Client: What is the target?

Consultant: A PepSY domain-containing protein from a Candidatus Bathyarchaeota archaeon, possibly just one domain of it. The binder is a nanobody.

Client: Here is the target sequence: MTRVIWGRYEQAYEAIHNAILSSITSAPEGKRITRIELEWNADKSLKTLKAFENDELLFTLNFAWNPDGTLKTISRTE

And the starting nanobody: DVQLVESGGGLVQPGGSLRLSCAASGRTSGIKAMGWFRQAPGKEREFVVAISRGGNTNDAVSLEGRFTISRDNAKNTVYLQINSLRPEDTAVYYCASTDFTIRGGPLLAAFFQYWGQGTLVTVSS

Structure prediction before any mutation:
């Protein structure tokens, strides 16, 4: 039986949760996060998380997914 | 820091209703949203409902509107009204708060900085 498709990030939940939490707690020195914005792919998988201080983008988490719906990579760009 | 204290859990019969309370204290002026999560035995912590500082609410679609959040700003307290209780609603219910604005998607536990100790709701016949 194939896995439930709407559970994609539930299956990777711990890794995504830890990556988000680690990134939130390690904001760039002298900066503080005031806003988080999520963007989703058309298939409802998570595409990006962007963290801002007001209007300043502090970092982006980028989520890449394998064709079978499993999480491939999480990378941070600043 | 923010301290959150839940109350109102207990044993209820299927079809019943229950109201949970969460009182916030400490550095409450920075709170951007408060909400409720739940965790049933052997399952991951699940988003239930949240209310933003501006009063907008966001609830989990799968809960069919049976869970309603409200806020009393004078008391720094949010309430969770649970209607038409079912055995699968049995869980520890957690209050949580965040100092971030979150836009564009469902609320994840990772976005919440402060958590209560939880209050148990048991639904049995």
């Amino acid at each position: 039986m194939t896995r439930v498709i709407w559970g994609r990030y539930e299956q990777a939940y711990e890794a995504i949760h830890n990556a988000i939490l680690s990134s939130i707690t390690s904001a760039p020195e002298g900066k503080r996060i005031t806003r988080i914005e999520l963007e989703w792919n058309a298939d409802k998988s998570l595409k990006t998380l962007k963290a801002f201080e007001n209007d300043e983008l502090l970092f982006t988490l980028n989520f890449a997914w394998n064709p079978d719906g499993t999480l491939k990579t999480i990378s941070r760009t600043e | 820091d923010v301290q959150l204290v839940e109350s109102g859990g207990g044993l209820v019969q299927p079809g019943g209703s229950l109201r949970l309370s969460c009182a916030a204290s400490g550095r409450t002026s920075g709170i951007k949203a408060m909400g409720w999560f739940r965790q049933a035995p052997g399952k991951e912590r699940e988003f239930v409902v949240a209310i933003s500082r501006g009063g907008n609410t966001n609830d989990a679609v799968s809960l069919e509107g049976r869970f309603t959040i409200s806020r009393d700003n004078a008391k720094n307290t949010v309430y969770l009204q649970i209607n038409s209780l079912r055995p699968e609603d049995t869980a520890v219910y957690y209050c949580a708060s965040t100092d971030f604005t979150i836009r564009g998607g469902p609320l994840l536990a990772a976005f919440f900085q402060y958590w209560g100790q939880g209050t148990l709701v048991t639904v049995s016949s």

Where is the site?

Consultant: It spans the target's helical residues Y13, H17, I20, L21 and I24, strand residues T34 to L38, W40 and L49, and loop residues I33 and L46. The nanobody reaches it mainly through its CDR3 loop. Numbering is sequential along each chain, with no antibody scheme. Every structure and binding effect here is computed, not measured. Each design is compared with the parent, meaning the best design so far.

Client: What does G105R in CDR3 do?

Consultant: The modelled interface deteriorates sharply. Binder G105 only grazes target L38 and W40, and with arginine there the model cannot place the nanobody reliably. The loop may need glycine's small size or backbone freedom.

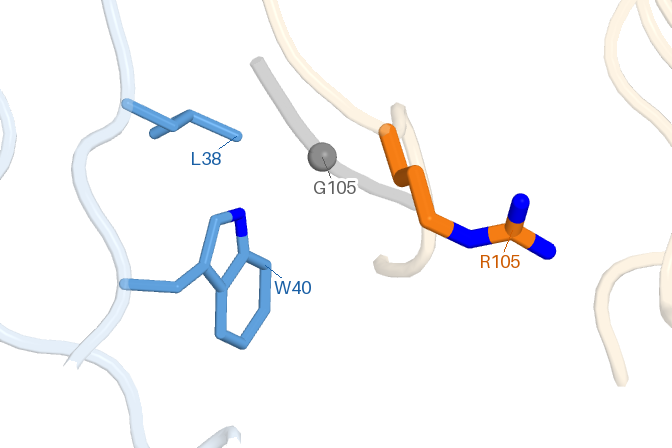
G105R near target L38 and W40, with the old side chain gray, the new one orange and target residues blue. Each close-up shows one of several predicted models, with close polar atoms joined by dashes; some don't hold up in repeat predictions, and the text doesn't count them.

Client: And R103T, also in CDR3?

Consultant: That is expected to help. Binder R103 lies against target R35 and E37, forming a salt bridge with E37 but bringing its positive charge near R35. Threonine gives up those contacts and keeps the backbone hydrogen bonds to target I36 and L38, while the pose shifts. Relief of repulsion, or threonine's preference for an extended backbone, may outweigh the lost salt bridge. This design becomes the parent.

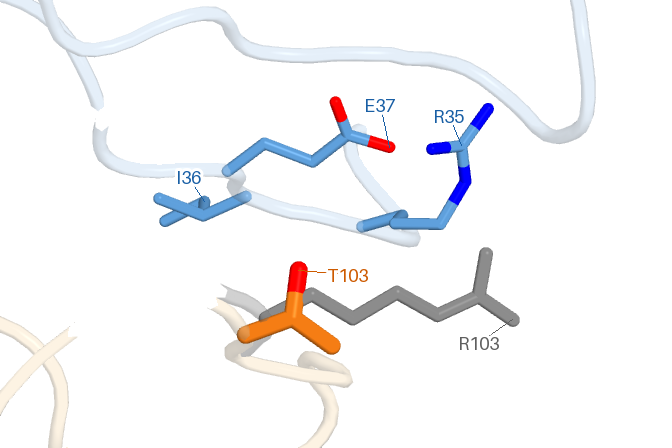
R103T beside target R35, I36 and E37.

Client: How about T101E on that parent?

Consultant: It is far less likely to bind, by the model. Binder T101 makes backbone hydrogen bonds with target T34 and I36, as a neighbouring strand would, and rests against R35. Glutamate could in principle pair with that arginine, yet no dependable pose emerges.

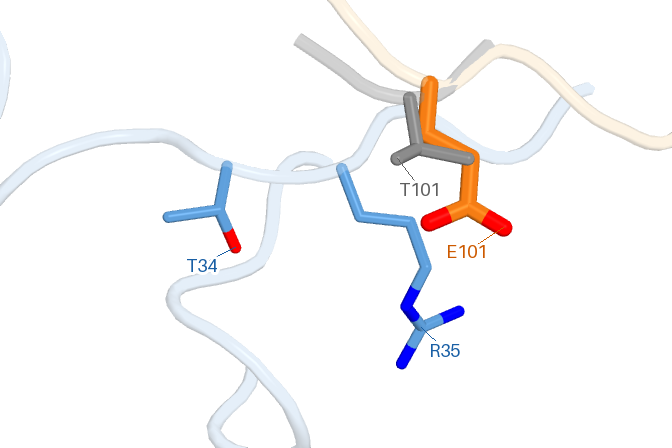
T101E next to target T34 and R35.

Client: What about T101N?

Consultant: The modelled interface deteriorates. Asparagine keeps both the backbone bonds and the packing on target R35, so the contacts do not explain the drop. Threonine's branching close to the backbone may hold the strand shape better.

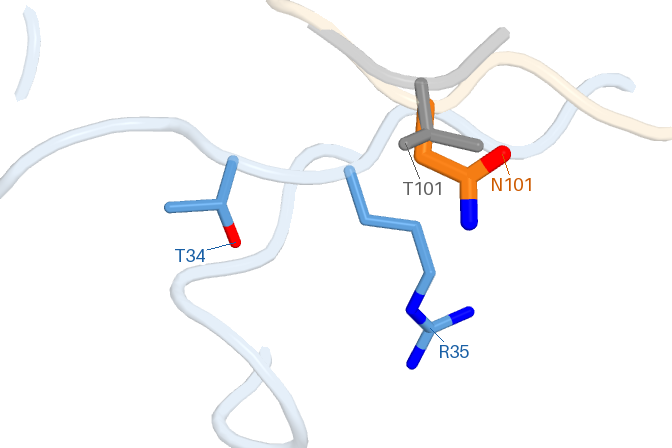
T101N with target T34 and R35.

Client: And T101W?

Consultant: Expect a much weaker binder. The model no longer settles on a pose, so the pairing with target T34 and I36 cannot be counted on. Tryptophan, glutamate and asparagine all lack threonine's branching, which fits the idea that backbone shape matters here. T101 stays.

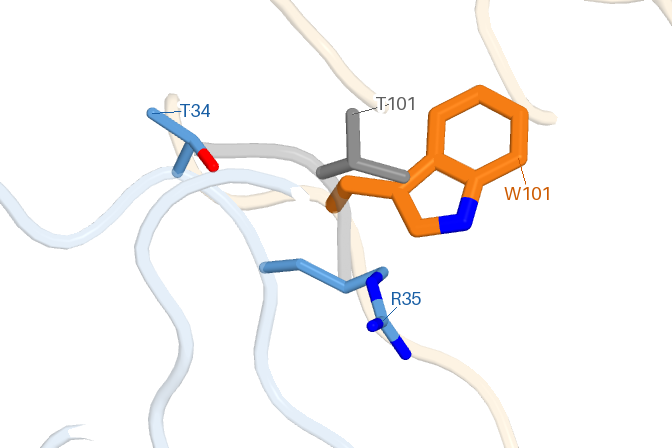
T101W alongside target T34 and R35.

Client: What happens with P106M, further along the loop?

Consultant: It is expected to hurt. In the parent, binder P106 sits against the aromatic target residues W6, Y9 and W40, whereas methionine makes no lasting contact. Elsewhere, binder D59 gains a salt bridge to target R3, and binder A110 a backbone hydrogen bond to target H17, but these apparently do not compensate.

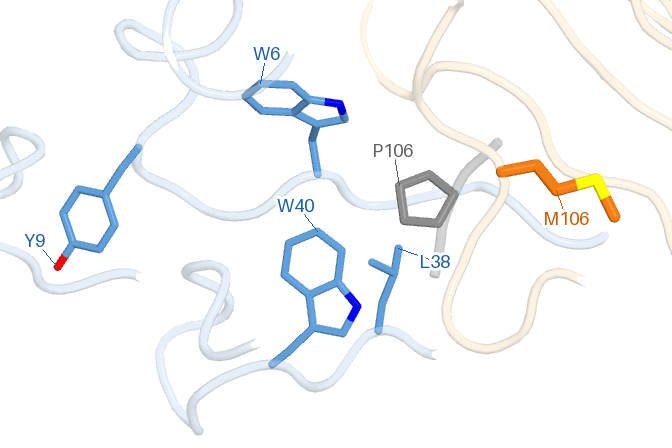
P106M among target W6, Y9, L38 and W40.

Client: What does F111S do, later in CDR3?

Consultant: Binding becomes much less likely, by the model. Binder F111 nestles among target I20, I36, L38 and L49, a hydrophobic patch between helix and strands. Serine yields no reliable pose, probably because it is too small and polar to cover that surface.

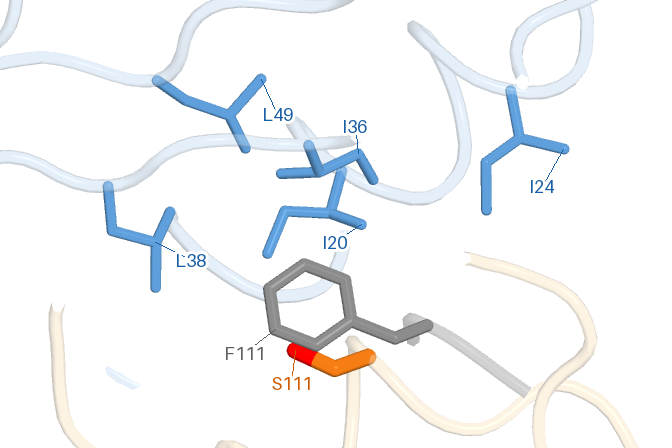
F111S facing target I20, I24, I36, L38 and L49.

Client: And F111H?

Consultant: The modelled interface deteriorates badly, with no convincing placement on the target. Histidine keeps a ring, but its polar nitrogens would find no partners among the isoleucine and leucine side chains that phenylalanine touches. A ring alone seems insufficient.

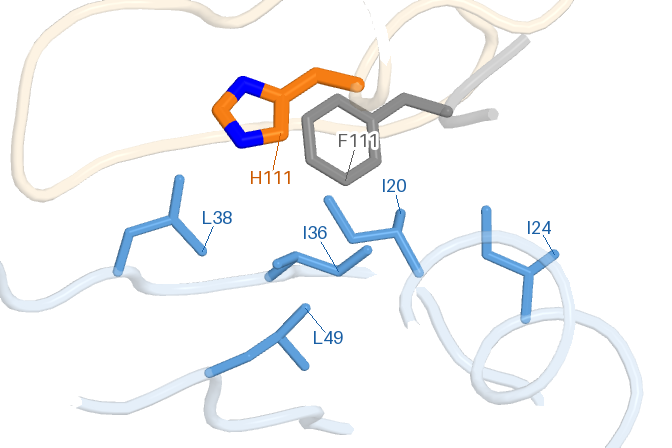
F111H with target I20, I24, I36, L38 and L49.

Client: How does G105F fare?

Consultant: It is expected to be a far weaker binder. Phenylalanine might seem a match for target L38 and W40, which glycine only brushes, but the pose becomes uncertain. Since arginine does the same, size or backbone shape is a likelier cause than charge.

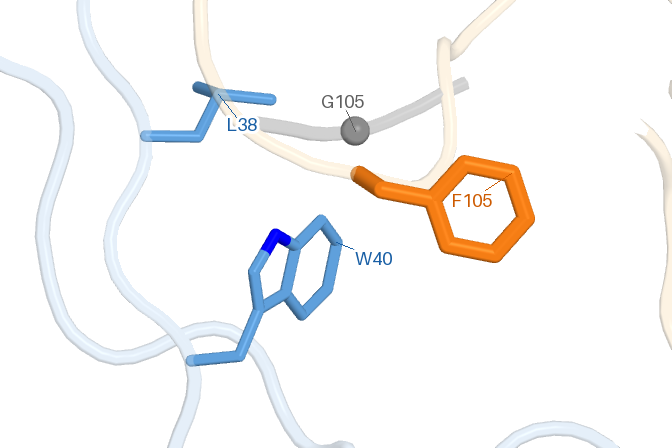
G105F near target L38 and W40.

Client: What about its neighbour, with G104L?

Consultant: That is expected to hurt severely. Binder G104 hydrogen bonds through its backbone to target W40, and the leucine design has no trustworthy pose. Glycine allows turns that other residues resist, and this bond may depend on one.

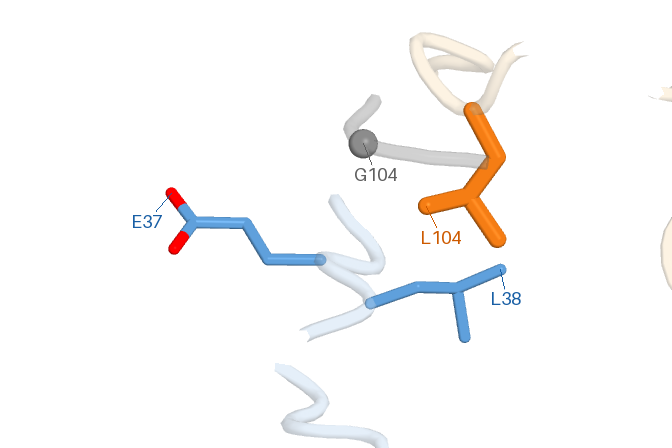
G104L laid onto the parent's pose, with target E37 and L38.

Client: And P106T?

Consultant: The design is much less likely to bind, by the model. Proline's packing on target W6, Y9 and W40 gives way to an unresolved pose. With methionine also worse, proline's ring probably contributes both a rigid loop and a compact surface for aromatic side chains.

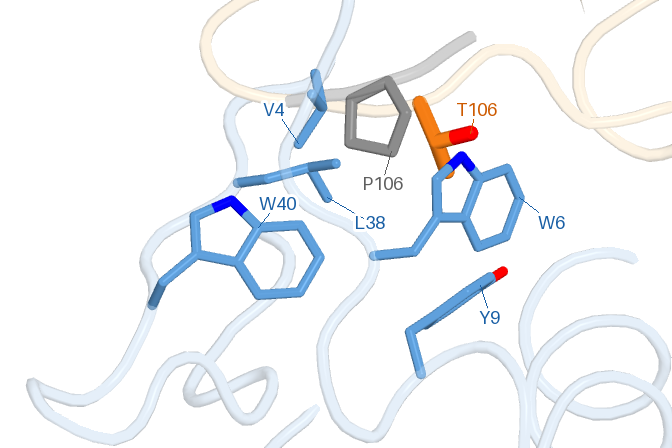
P106T among target V4, W6, Y9, L38 and W40.

Client: What does F111L give?

Consultant: The modelled interface improves greatly. Leucine keeps phenylalanine's contacts with target I36 and L38, loses I20 and L49, and picks up I24. The pose shifts, and binder I102 now meets target I36 while binder L108 meets target L38 and W40. A smaller but still hydrophobic side chain may let more of the loop settle onto the site. This design, carrying R103T and F111L, is the new parent.

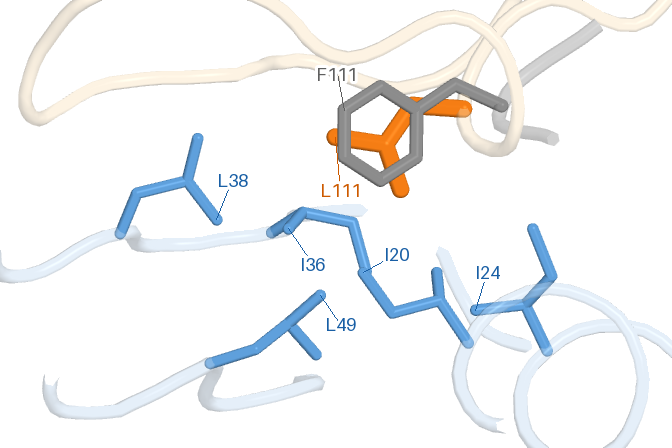
F111L against target I20, I24, I36, L38 and L49.

Client: From there, what about L108K in CDR3?

Consultant: A much weaker binder is expected. Binder L108 lies on target L38 and W40, and with lysine the model finds no firm pose. Placing a charge against those nonpolar side chains is probably costly.

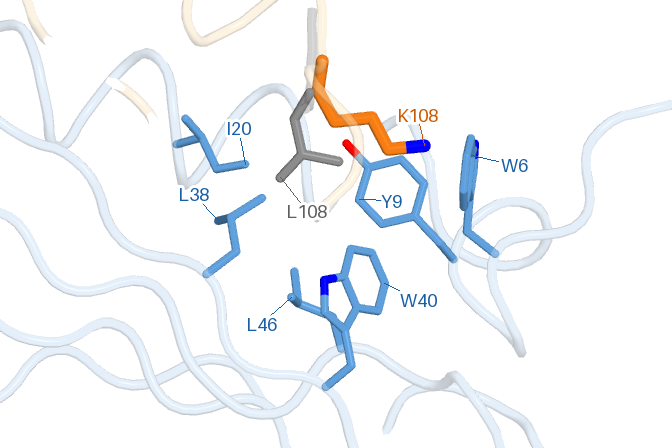
L108K amid target W6, Y9, I20, L38, W40 and L46.

Client: And F100P, earlier in the loop?

Consultant: It is expected to hurt. Binder F100 covers target I24, I33 and I36. Proline keeps I33 and I36 and adds T34, but no longer reaches I24 on the helix, and binder I102 loses its contact with target I36. The smaller ring seems to cover the patch less well.

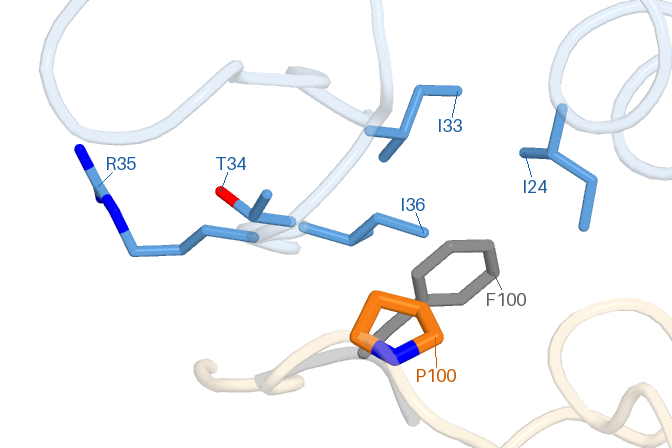
F100P beside target I24, I33, T34, R35 and I36.

Client: How about F100N?

Consultant: The modelled interface deteriorates steeply, leaving no credible pose. Asparagine offers a polar amide to the three isoleucines that phenylalanine covers. Together with the proline result, this suggests that both size and nonpolar character matter.

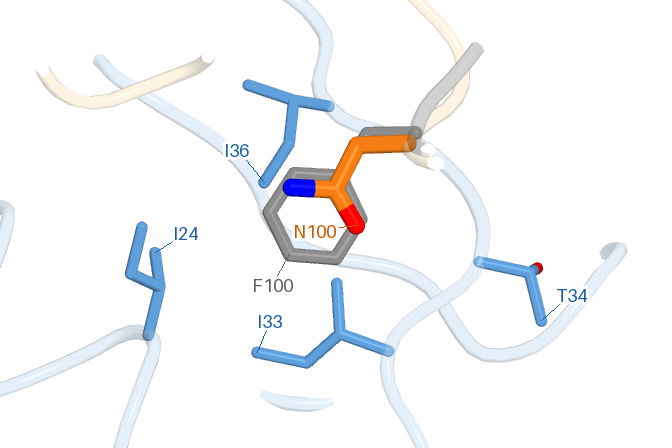
F100N laid onto the parent's pose, with target I24, I33, T34 and I36.

Client: What happens with L111A?

Consultant: By the model, it is far less likely to bind. Leucine touches target I24, I36 and L38, while alanine holds no consistent contact. Binder I102 also loses target I36, and binder A110 loses target L21. Alanine is presumably too short to anchor the loop, so smaller is not simply better here.

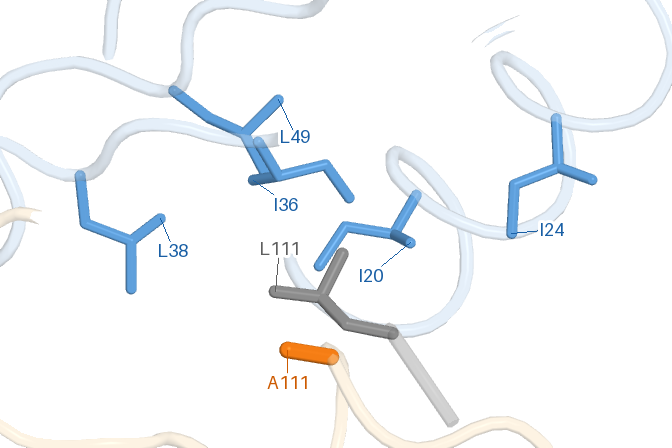
L111A facing target I20, I24, I36, L38 and L49.

Client: Which design is best overall?

Consultant: The one with R103T and F111L. It is predicted to bind far better than the starting nanobody, though confidence in its interface is only moderate. Its sequence is: DVQLVESGGGLVQPGGSLRLSCAASGRTSGIKAMGWFRQAPGKEREFVVAISRGGNTNDAVSLEGRFTISRDNAKNTVYLQINSLRPEDTAVYYCASTDFTITGGPLLAALFQYWGQGTLVTVSS

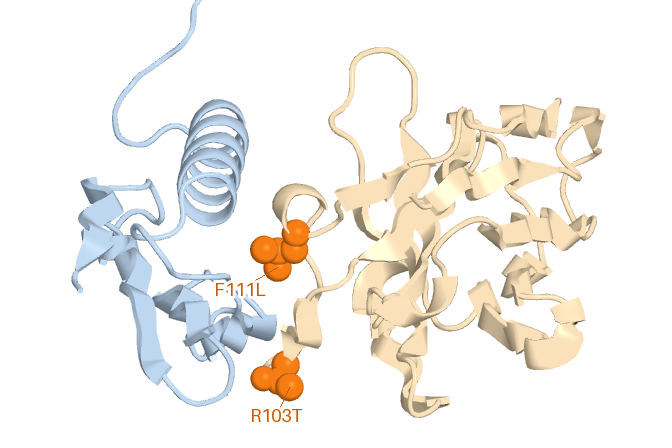
The whole final complex, with the target pale blue, the binder pale orange and side chains that differ from the start as orange spheres.

Client: So what does this target want from a binder?

Consultant: The predictions favor a CDR3 that pairs with the target's strand and covers the hydrophobic surface beside it. Binder T101 and T103 supply backbone hydrogen bonds to target T34, I36 and L38, and threonine is the best residue tried at both positions. Binder G104 adds a bond to target W40, and the G104, G105, P106 stretch does best with both glycines and the proline intact.

For packing, they favor phenylalanine at binder position 100 against target I24, I33 and I36, leucine at 108 against L38 and W40, and leucine at 111 against I24, I36 and L38. Position 111 appears to need a medium-sized hydrophobic residue, since phenylalanine trails leucine, and alanine, serine and histidine fare badly. Binder I102 touches target I36 and L38, A110 touches H17, I20 and L21, and framework E44 touches Y13, though no mutation tests those three.

The predictions argue against polar or charged side chains at 100, 108 and 111, bulk in place of the glycines, and arginine at 103 beside target R35, even when it brings a salt bridge.